# A minibinder against a polymer-forming cytoskeletal protein

The surface this binder covers is mostly loop, with helical segments at its margins, and it mixes exposed aromatic rings with acidic side chains. It belongs to a polymer-forming cytoskeletal protein from Streptomycetaceae. All structures and outcomes here are computed rather than measured, and real binding may differ.

Target sequence: MNITATPRSWGESVALFESRGLPVSSYQNLYPETYDVHPGSLTVTGPLDLDATEPYGTGFVVDGDLEVTGAILNVDDGCPALIVLGDLTAGAVHLEGDAKLLVRGTVRVGAFVGHMTDKLVMIGGDLHAGVTVLSAGFFPDEIAGALTGPVLAAPYVLAELGREVAAPPAAEVLVAEVLRTDRDEDDDTCFDAPGIHGSRLRDRLEAGLPVLR

Starting binder, 71 residues: MSLEESINFKLSKFLKQIFAVFKYEGYSPIKKIEVEIHVKSFSKTLHIVKVFLENGEIYEINNRDFELRKL

Backbone model:
Amino acid sequence: MNITATPRSWGESVALFESRGLPVSSYQNLYPETYDVHPGSLTVTGPLDLDATEPYGTGFVVDGDLEVTGAILNVDDGCPALIVLGDLTAGAVHLEGDAKLLVRGTVRVGAFVGHMTDKLVMIGGDLHAGVTVLSAGFFPDEIAGALTGPVLAAPYVLAELGREVAAPPAAEVLVAEVLRTDRDEDDDTCFDAPGIHGSRLRDRLEAGLPVLR
Amino acid sequence: MSLEESINFKLSKFLKQIFAVFKYEGYSPIKKIEVEIHVKSFSKTLHIVKVFLENGEIYEINNRDFELRKL
Repeated sequence: MNITATPRSWGESVALFESRGLPVSSYQNLYPETYDVHPGSLTVTGPLDLDATEPYGTGFVVDGDLEVTGAILNVDDGCPALIVLGDLTAGAVHLEGDAKLLVRGTVRVGAFVGHMTDKLVMIGGDLHAGVTVLSAGFFPDEIAGALTGPVLAAPYVLAELGREVAAPPAAEVLVAEVLRTDRDEDDDTCFDAPGIHGSRLRDRLEAGLPVLR
Repeated sequence: MSLEESINFKLSKFLKQIFAVFKYEGYSPIKKIEVEIHVKSFSKTLHIVKVFLENGEIYEINNRDFELRKL
């Protein structure tokens, strides 16, 4: 599917954000650059790779709801921004790099995965996830509404959430294919959500394969 | 300014989580911290933090692999 977008200056972008109810507290940490704006709601088939430099270089704005039939991915450094001025629905969100994800409304996903601290996640409504996986000090900068579904994270991350969540063992929530085994090398030691193999989880989400039991 | 703000933003989040790790994982109290920042662009920054504990232990961690290494 071709995605239509119109470049807008920072000033024009701010005017749009405010007219749609995205507060300064959400957008203040965006780069004051040109943003590519899609008018109205958008449906994307397949993965949405935020690391792609064209046509969505530093920032892409959906002036409506965004639905992705698959995963939204950020693995590399590049500070890509995705701004959704309505609600976001996706098969998964997987953020390993330094993306900025701003959603005015509610996020609904099968899996929400965040790894490492160099990202911005601002959710103006609820986060409804089949599972939320938080690793290496990451948690969303704001979820203004409810966080629902199990949250899998190390104790020090759970302690900083400031809300009560269900935190069952990973083996009760996730398919065996993404769980850490005794035979694994230590290449995933930095992924500190207990019992979870970070790269297998990422690869399975990217392939659009189920991760929930 | 935008570069400086980006660097400060990333560093503050990184430090917050480092403090959380040392607070909740049973380490000796922190005595001092040293920070080294390597900047290539807005999107290419490396933050290296050394954490000196009251008991004399020293740890290093960076924002690229988030691996806590005892020195």

The binder's first helix runs from the target's Asn29 and Leu120, past Phe139, to a helical patch around Tyr156 and Glu160. One binder loop meets the target's Tyr31, and another lies over its Asp77, Asp118 and Ala136. Each mutant is compared with its parent, the best design up to that point.

## The loop beside the target's Tyr31

A loop mutation in the binder, phenylalanine 42 to lysine, is predicted to strengthen binding. The phenylalanine rests against the target's Tyr31 and hydrogen-bonds to it through the backbone. Lysine does the same and adds a salt bridge to the target's Glu33. Its methylene chain probably stands in for the ring while the amine reaches a charge that phenylalanine cannot use. This mutant becomes the parent.

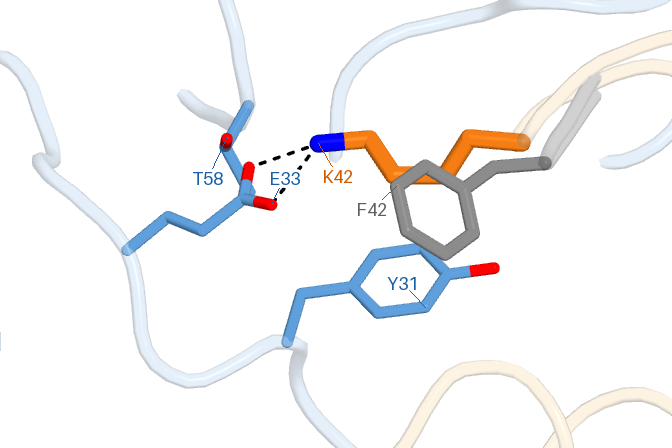
Phenylalanine 42 (gray) to lysine (orange), with the target's Tyr31, Glu33 and Thr58 in blue. Here and below, any dashes link polar atoms that lie close in one sampled model; the text counts only contacts that most of the models share.

## Around the target's Tyr156 and Gly137

With tyrosine 24 changed to histidine, at the end of the binder's first helix, the modelled interaction is strengthened. The smaller ring still lies against the target's Tyr156 and Ala159, and now also touches and hydrogen-bonds to Glu160. The binder's Lys23 gains a salt bridge to the same glutamate. Better polar pairing with this acid seems to outweigh the loss of the backbone bond from binder Lys42 to target Tyr31. His24 is carried forward.

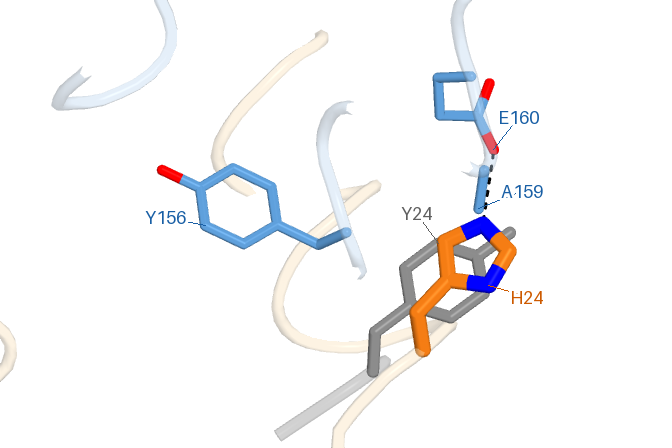
Tyrosine 24 to histidine, beside the target's Tyr156, Ala159 and Glu160.

If phenylalanine 66, in a loop near the binder's C-terminus, is changed to tryptophan, binding is expected to be better. The indole retains the contacts with the target's Met116, Ala136 and Tyr156 and extends to Gly137. Alanine and glycine leave a shallow surface, which a broader ring may cover more fully. Trp66 joins the parent.

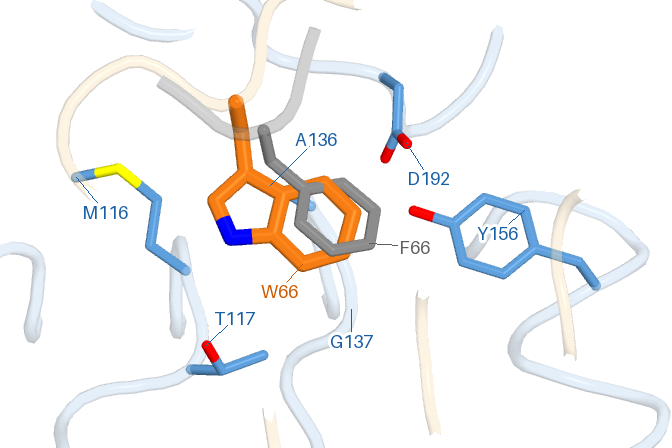
Phenylalanine 66 to tryptophan, among the target's Met116, Ala136, Gly137 and Tyr156.

The mutant combining glutamine 17 to alanine with valine 21 to leucine shows better predicted binding. These positions are a turn apart on the first helix. Glutamine spans the target's Thr117, Gly137 and Phe139, whereas alanine touches only Gly137; leucine, like valine, meets the target's Tyr156.

Farther off, binder Lys10 gains a salt bridge to target Asp98, binder Lys42 recovers its backbone bond, and binder Lys13 loses a hydrogen bond to the backbone of target Thr117. The helix may seat better with a small residue at 17 and a longer one at 21, and both newcomers favor helical structure, but neither can be credited alone. Both are kept.

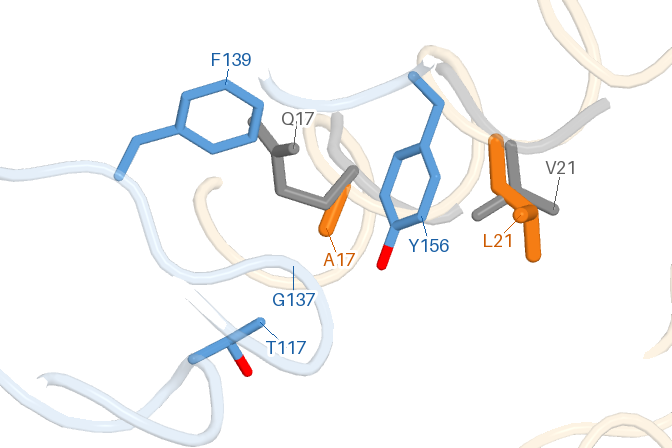
Glutamine 17 to alanine and valine 21 to leucine, with the target's Thr117, Gly137, Phe139 and Tyr156.

## The target's loops at Gly78 and Asp98

Changing serine 43 to arginine leaves predicted binding about unchanged. This binder loop serine only grazes the target's Asp77, Gly78 and Asp98. Arginine lies along the target's Tyr31 and Gly78 and hydrogen-bonds to Thr58 and the backbones of Gly57 and Gly78. The cost of ordering and desolvating a long, charged side chain may cancel those gains. The parent retains serine.

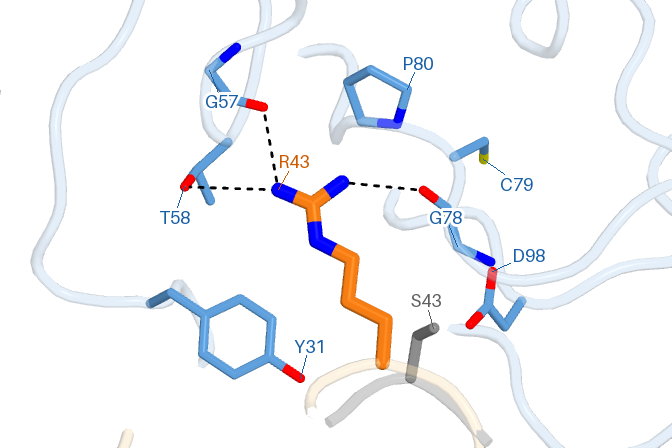
Serine 43 to arginine, with the target's Tyr31, Gly57, Thr58, Gly78 and Asp98.

A paired helix and loop change in the binder, lysine 10 to leucine with serine 43 to aspartate, is predicted to leave binding much as it is. Leucine stays against the target's Asp118 but gives up the salt bridge to Asp98. The new aspartate touches the target's Gly78 and sits near the like charge of Asp98, while binder Phe9 picks up target Asn29. The electrostatics look poorer, so either these charges matter little or packing compensates. Neither mutation is kept.

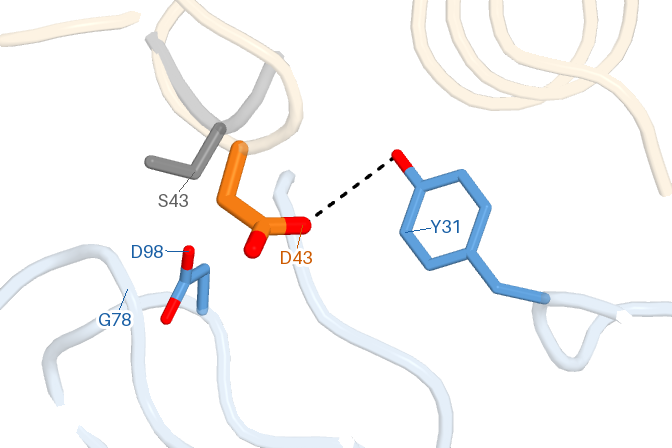
Serine 43 to aspartate, near the target's Tyr31, Gly78 and Asp98.

## The binder's first helix and its flanks

When methionine 1 goes to lysine and glutamate 25 to valine, the computed interaction is weakened. The two residues flank the first helix. Methionine leans on the target's Asn29 and pairs backbone to backbone with Leu30, while glutamate lies against the target's Tyr156 and hydrogen-bonds to its backbone. Neither replacement holds a consistent contact.

Binder Trp66 also loses a hydrogen bond that it makes to target Asp192 in the parent, and new contacts from binder Ser2 and Phe9 to target Pro32 and Asn29 do not make up the difference. Loosening either end of the helix could be responsible, and the parent stands.

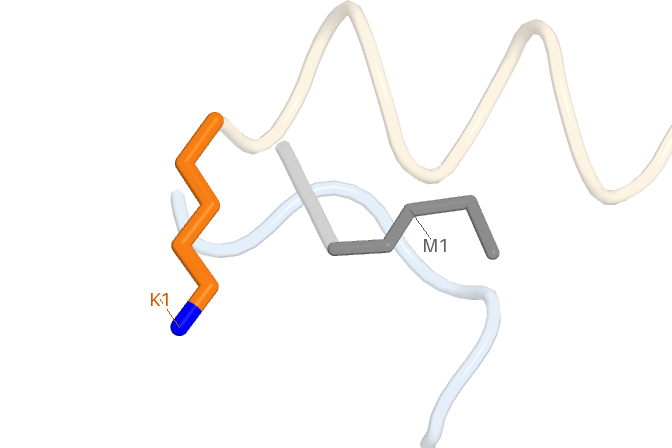
Methionine 1 to lysine, with the old binder laid onto the new pose and no target residue close enough to draw.

If methionine 1 is instead changed to leucine, on its own, binding is expected to be comparable. Leucine preserves the contact with the target's Asn29 and the backbone pairing with Leu30, and also reaches Tyr31, although binder Lys42 loses its backbone bond to that tyrosine. A similarly sized hydrophobic residue apparently does the same job. Methionine stays.

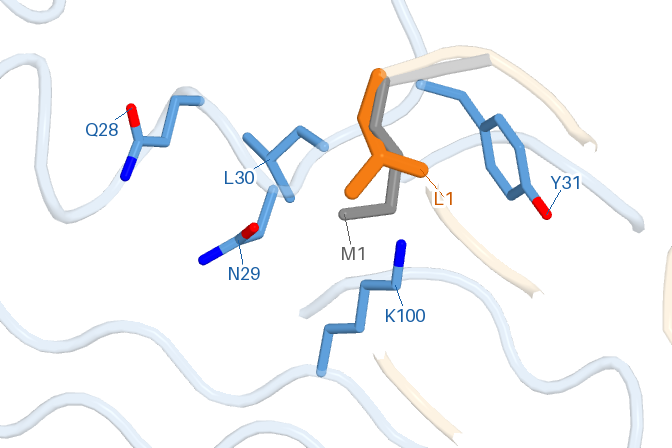
Methionine 1 to leucine, beside the target's Asn29, Leu30 and Tyr31.

The mutant with serine 6 to methionine and alanine 20 to histidine, both on the first helix, shows essentially unchanged predicted binding. Position 6 trades a hydrogen bond to the target's Tyr31 for nonpolar contact with it. Histidine keeps alanine's contact with the target's Glu160 and adds Phe139, but binder Lys16 comes off that ring and binder Lys42 loses its backbone bond. This looks like an even exchange, and neither mutation is retained.

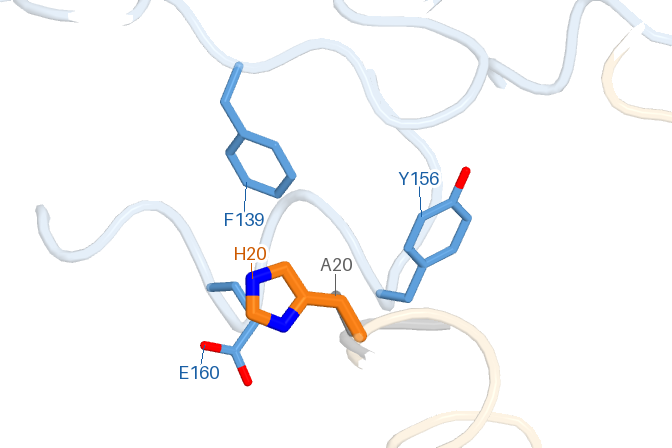
Alanine 20 to histidine, with the target's Phe139, Tyr156 and Glu160.

## Charged side chains in the binder's loops

Mutating arginine 64 to tryptophan leaves modelled binding about where it was. The salt bridge to the target's Asp77 disappears and the indole only brushes Met116, while binder Phe9 gains contact with target Asn29. The ion pair may be worth little, as is common when water competes for both partners. The parent keeps arginine.

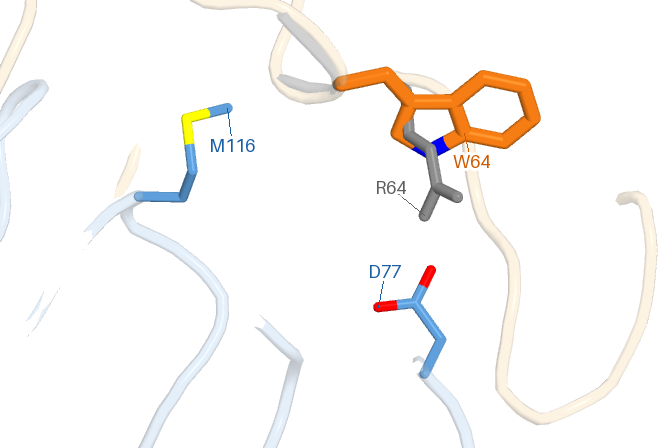
Arginine 64 to tryptophan, near the target's Asp77 and Met116.

A double loop mutation in the binder, lysine 42 to arginine with arginine 64 to isoleucine, has little predicted effect on binding. Arg42 maintains the contact with target Tyr31 and the salt bridge to Glu33, though not the backbone bond. Ile64 forfeits the bridge to target Asp77 and scarcely reaches Met116. This suggests that either long cation serves at 42, and again that the charge at 64 is dispensable. The parent is unchanged.

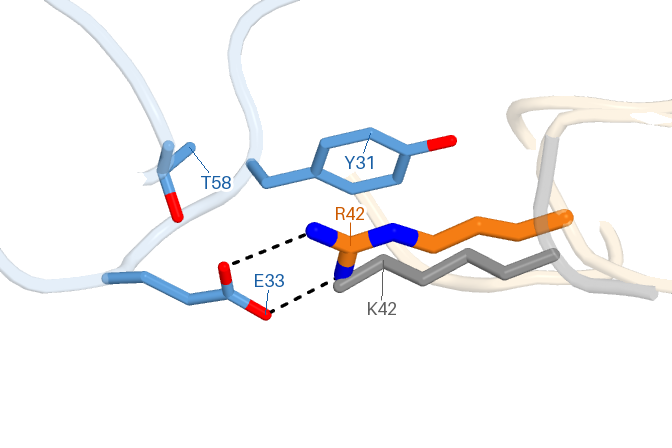
Lysine 42 to arginine, with the target's Tyr31, Glu33 and Thr58.

In the glutamate 67 to lysine mutant, the predicted interaction is preserved. The parent's glutamate has no persistent partner, and lysine merely skims the target's Thr189; the backbone bond from binder Lys42 drops out again. Reversing a charge this peripheral probably offers little without an acid to pair with, and the mutation is not taken forward.

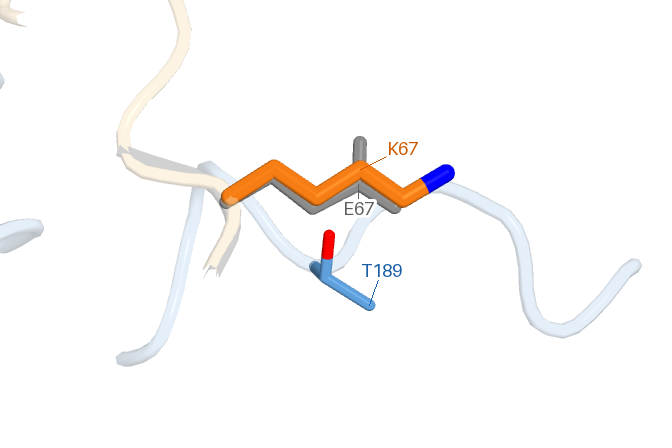
Glutamate 67 to lysine, near the target's Thr189.

## The target's Tyr156 patch and the binder's loops

If glutamate 25 is changed to leucine, predicted binding is comparable to the parent's. Leucine loses both the packing and the hydrogen bond to the target's Tyr156. Next door, binder His24 leaves the target's Ala159 and Glu160 for Pro155. The contacts do not explain why these losses are tolerated. The result makes Lys1 the likelier cause of the earlier decline with Val25, although valine need not behave like leucine. Glutamate remains.

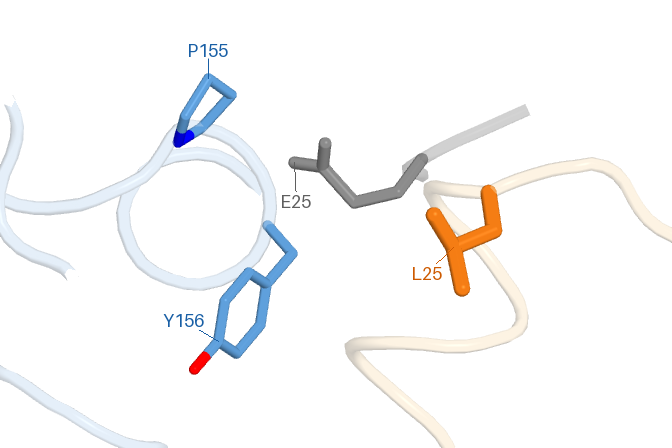
Glutamate 25 to leucine, beside the target's Pro155 and Tyr156.

The histidine 24 to tryptophan mutant shows about the same computed binding. Tryptophan covers the target's Tyr156, Ala159 and Glu160 as histidine does, and likewise hydrogen-bonds to Glu160. Both rings carry an NH donor, which the original tyrosine lacks, so donor placement may matter more than ring size. His24 stays in the parent.

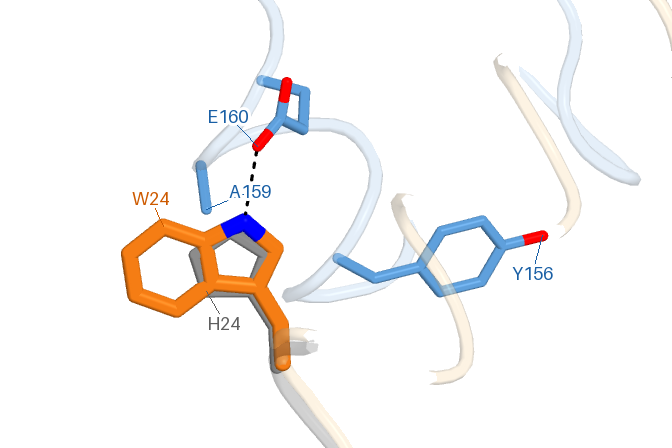
Histidine 24 to tryptophan, with the target's Tyr156, Ala159 and Glu160.

Changing glutamate 25 to phenylalanine together with serine 43 to threonine weakens predicted binding. Phenylalanine still touches the target's Tyr156 but loses the hydrogen bond to its backbone, and binder His24 lets go of target Glu160. Threonine settles against target Gly78, and binder Phe9 meets target Asn29. Similar polar losses are tolerated with Leu25, so they cannot be the whole explanation. The bulky ring or the β-branched threonine may strain its loop, but this mutant cannot separate them. Both are set aside.

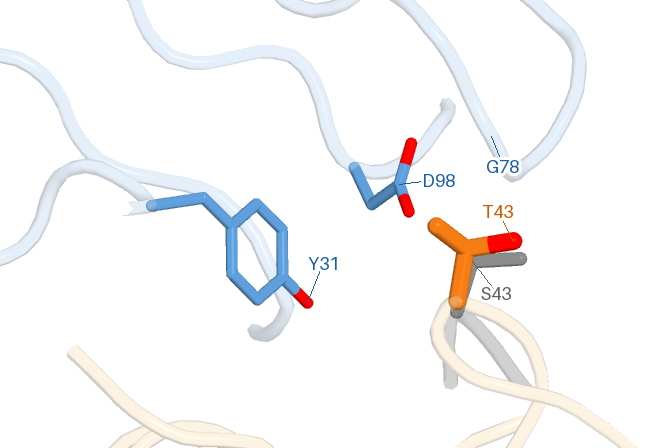
Serine 43 to threonine, near the target's Tyr31, Gly78 and Asp98.

A reversion in the binder, tryptophan 66 to phenylalanine, is predicted to leave binding roughly as it is. Hydrogen bonds to the target's Tyr156 and Asp192 are lost, but phenylalanine covers its Met116, Ala136, Gly137 and Tyr156. It now reaches Gly137, the contact that distinguished tryptophan earlier. The intervening mutations at binder positions 17 and 21 may have made the larger ring less important. The parent keeps Trp66.

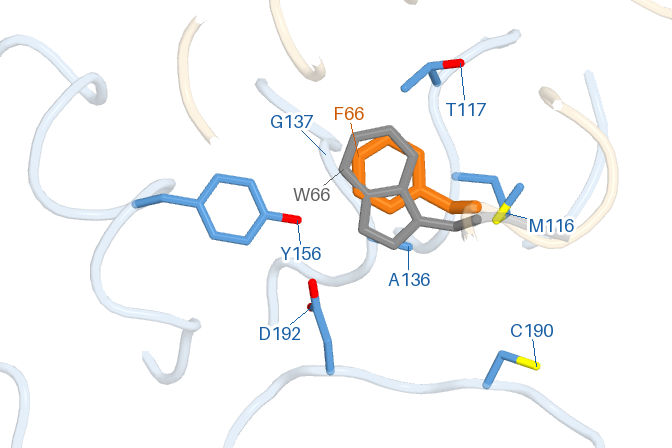
Tryptophan 66 to phenylalanine, among the target's Met116, Ala136, Gly137, Tyr156 and Asp192.

## The whole interface

The best design of the series carries Ala17, Leu21, His24, Lys42 and Trp66. It ranks far above the start in the predictions, and its interface is modelled with confidence.

Final binder: MSLEESINFKLSKFLKAIFALFKHEGYSPIKKIEVEIHVKSKSKTLHIVKVFLENGEIYEINNRDWELRKL

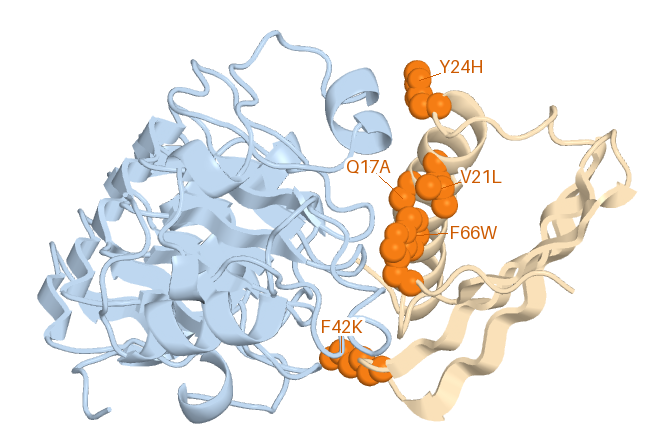
The final complex, with the target pale blue, the binder pale orange and the side chains that differ from the start as orange spheres.

The predictions favor a binder that covers this target's exposed rings while pairing with the acids beside them. Binder position 42 suits a long cation, lysine or arginine, lying on target Tyr31 and reaching Glu33. Position 24 suits histidine or tryptophan, which can donate a hydrogen bond to target Glu160, though that bond is not indispensable. Alanine at 17 and leucine at 21 are favored as a pair. At 66 an aromatic ring covers target Ala136 and Gly137, with tryptophan's advantage depending on its surroundings. Binder Phe9, Lys13, Lys16 and Asn63 also carry the interface, against target Leu120, Asp141, Phe139 and Asp118 respectively, but their preferences are untested.

The predictions give no reward for the extra contacts of arginine at binder position 43 or for reversing the charge at 67, and they tolerate losing the salt bridge at 64. The combinations to avoid are lysine 1 with valine 25, and phenylalanine 25 with threonine 43. The cautious choice is a hydrophobic residue at 1, glutamate at 25 and serine at 43.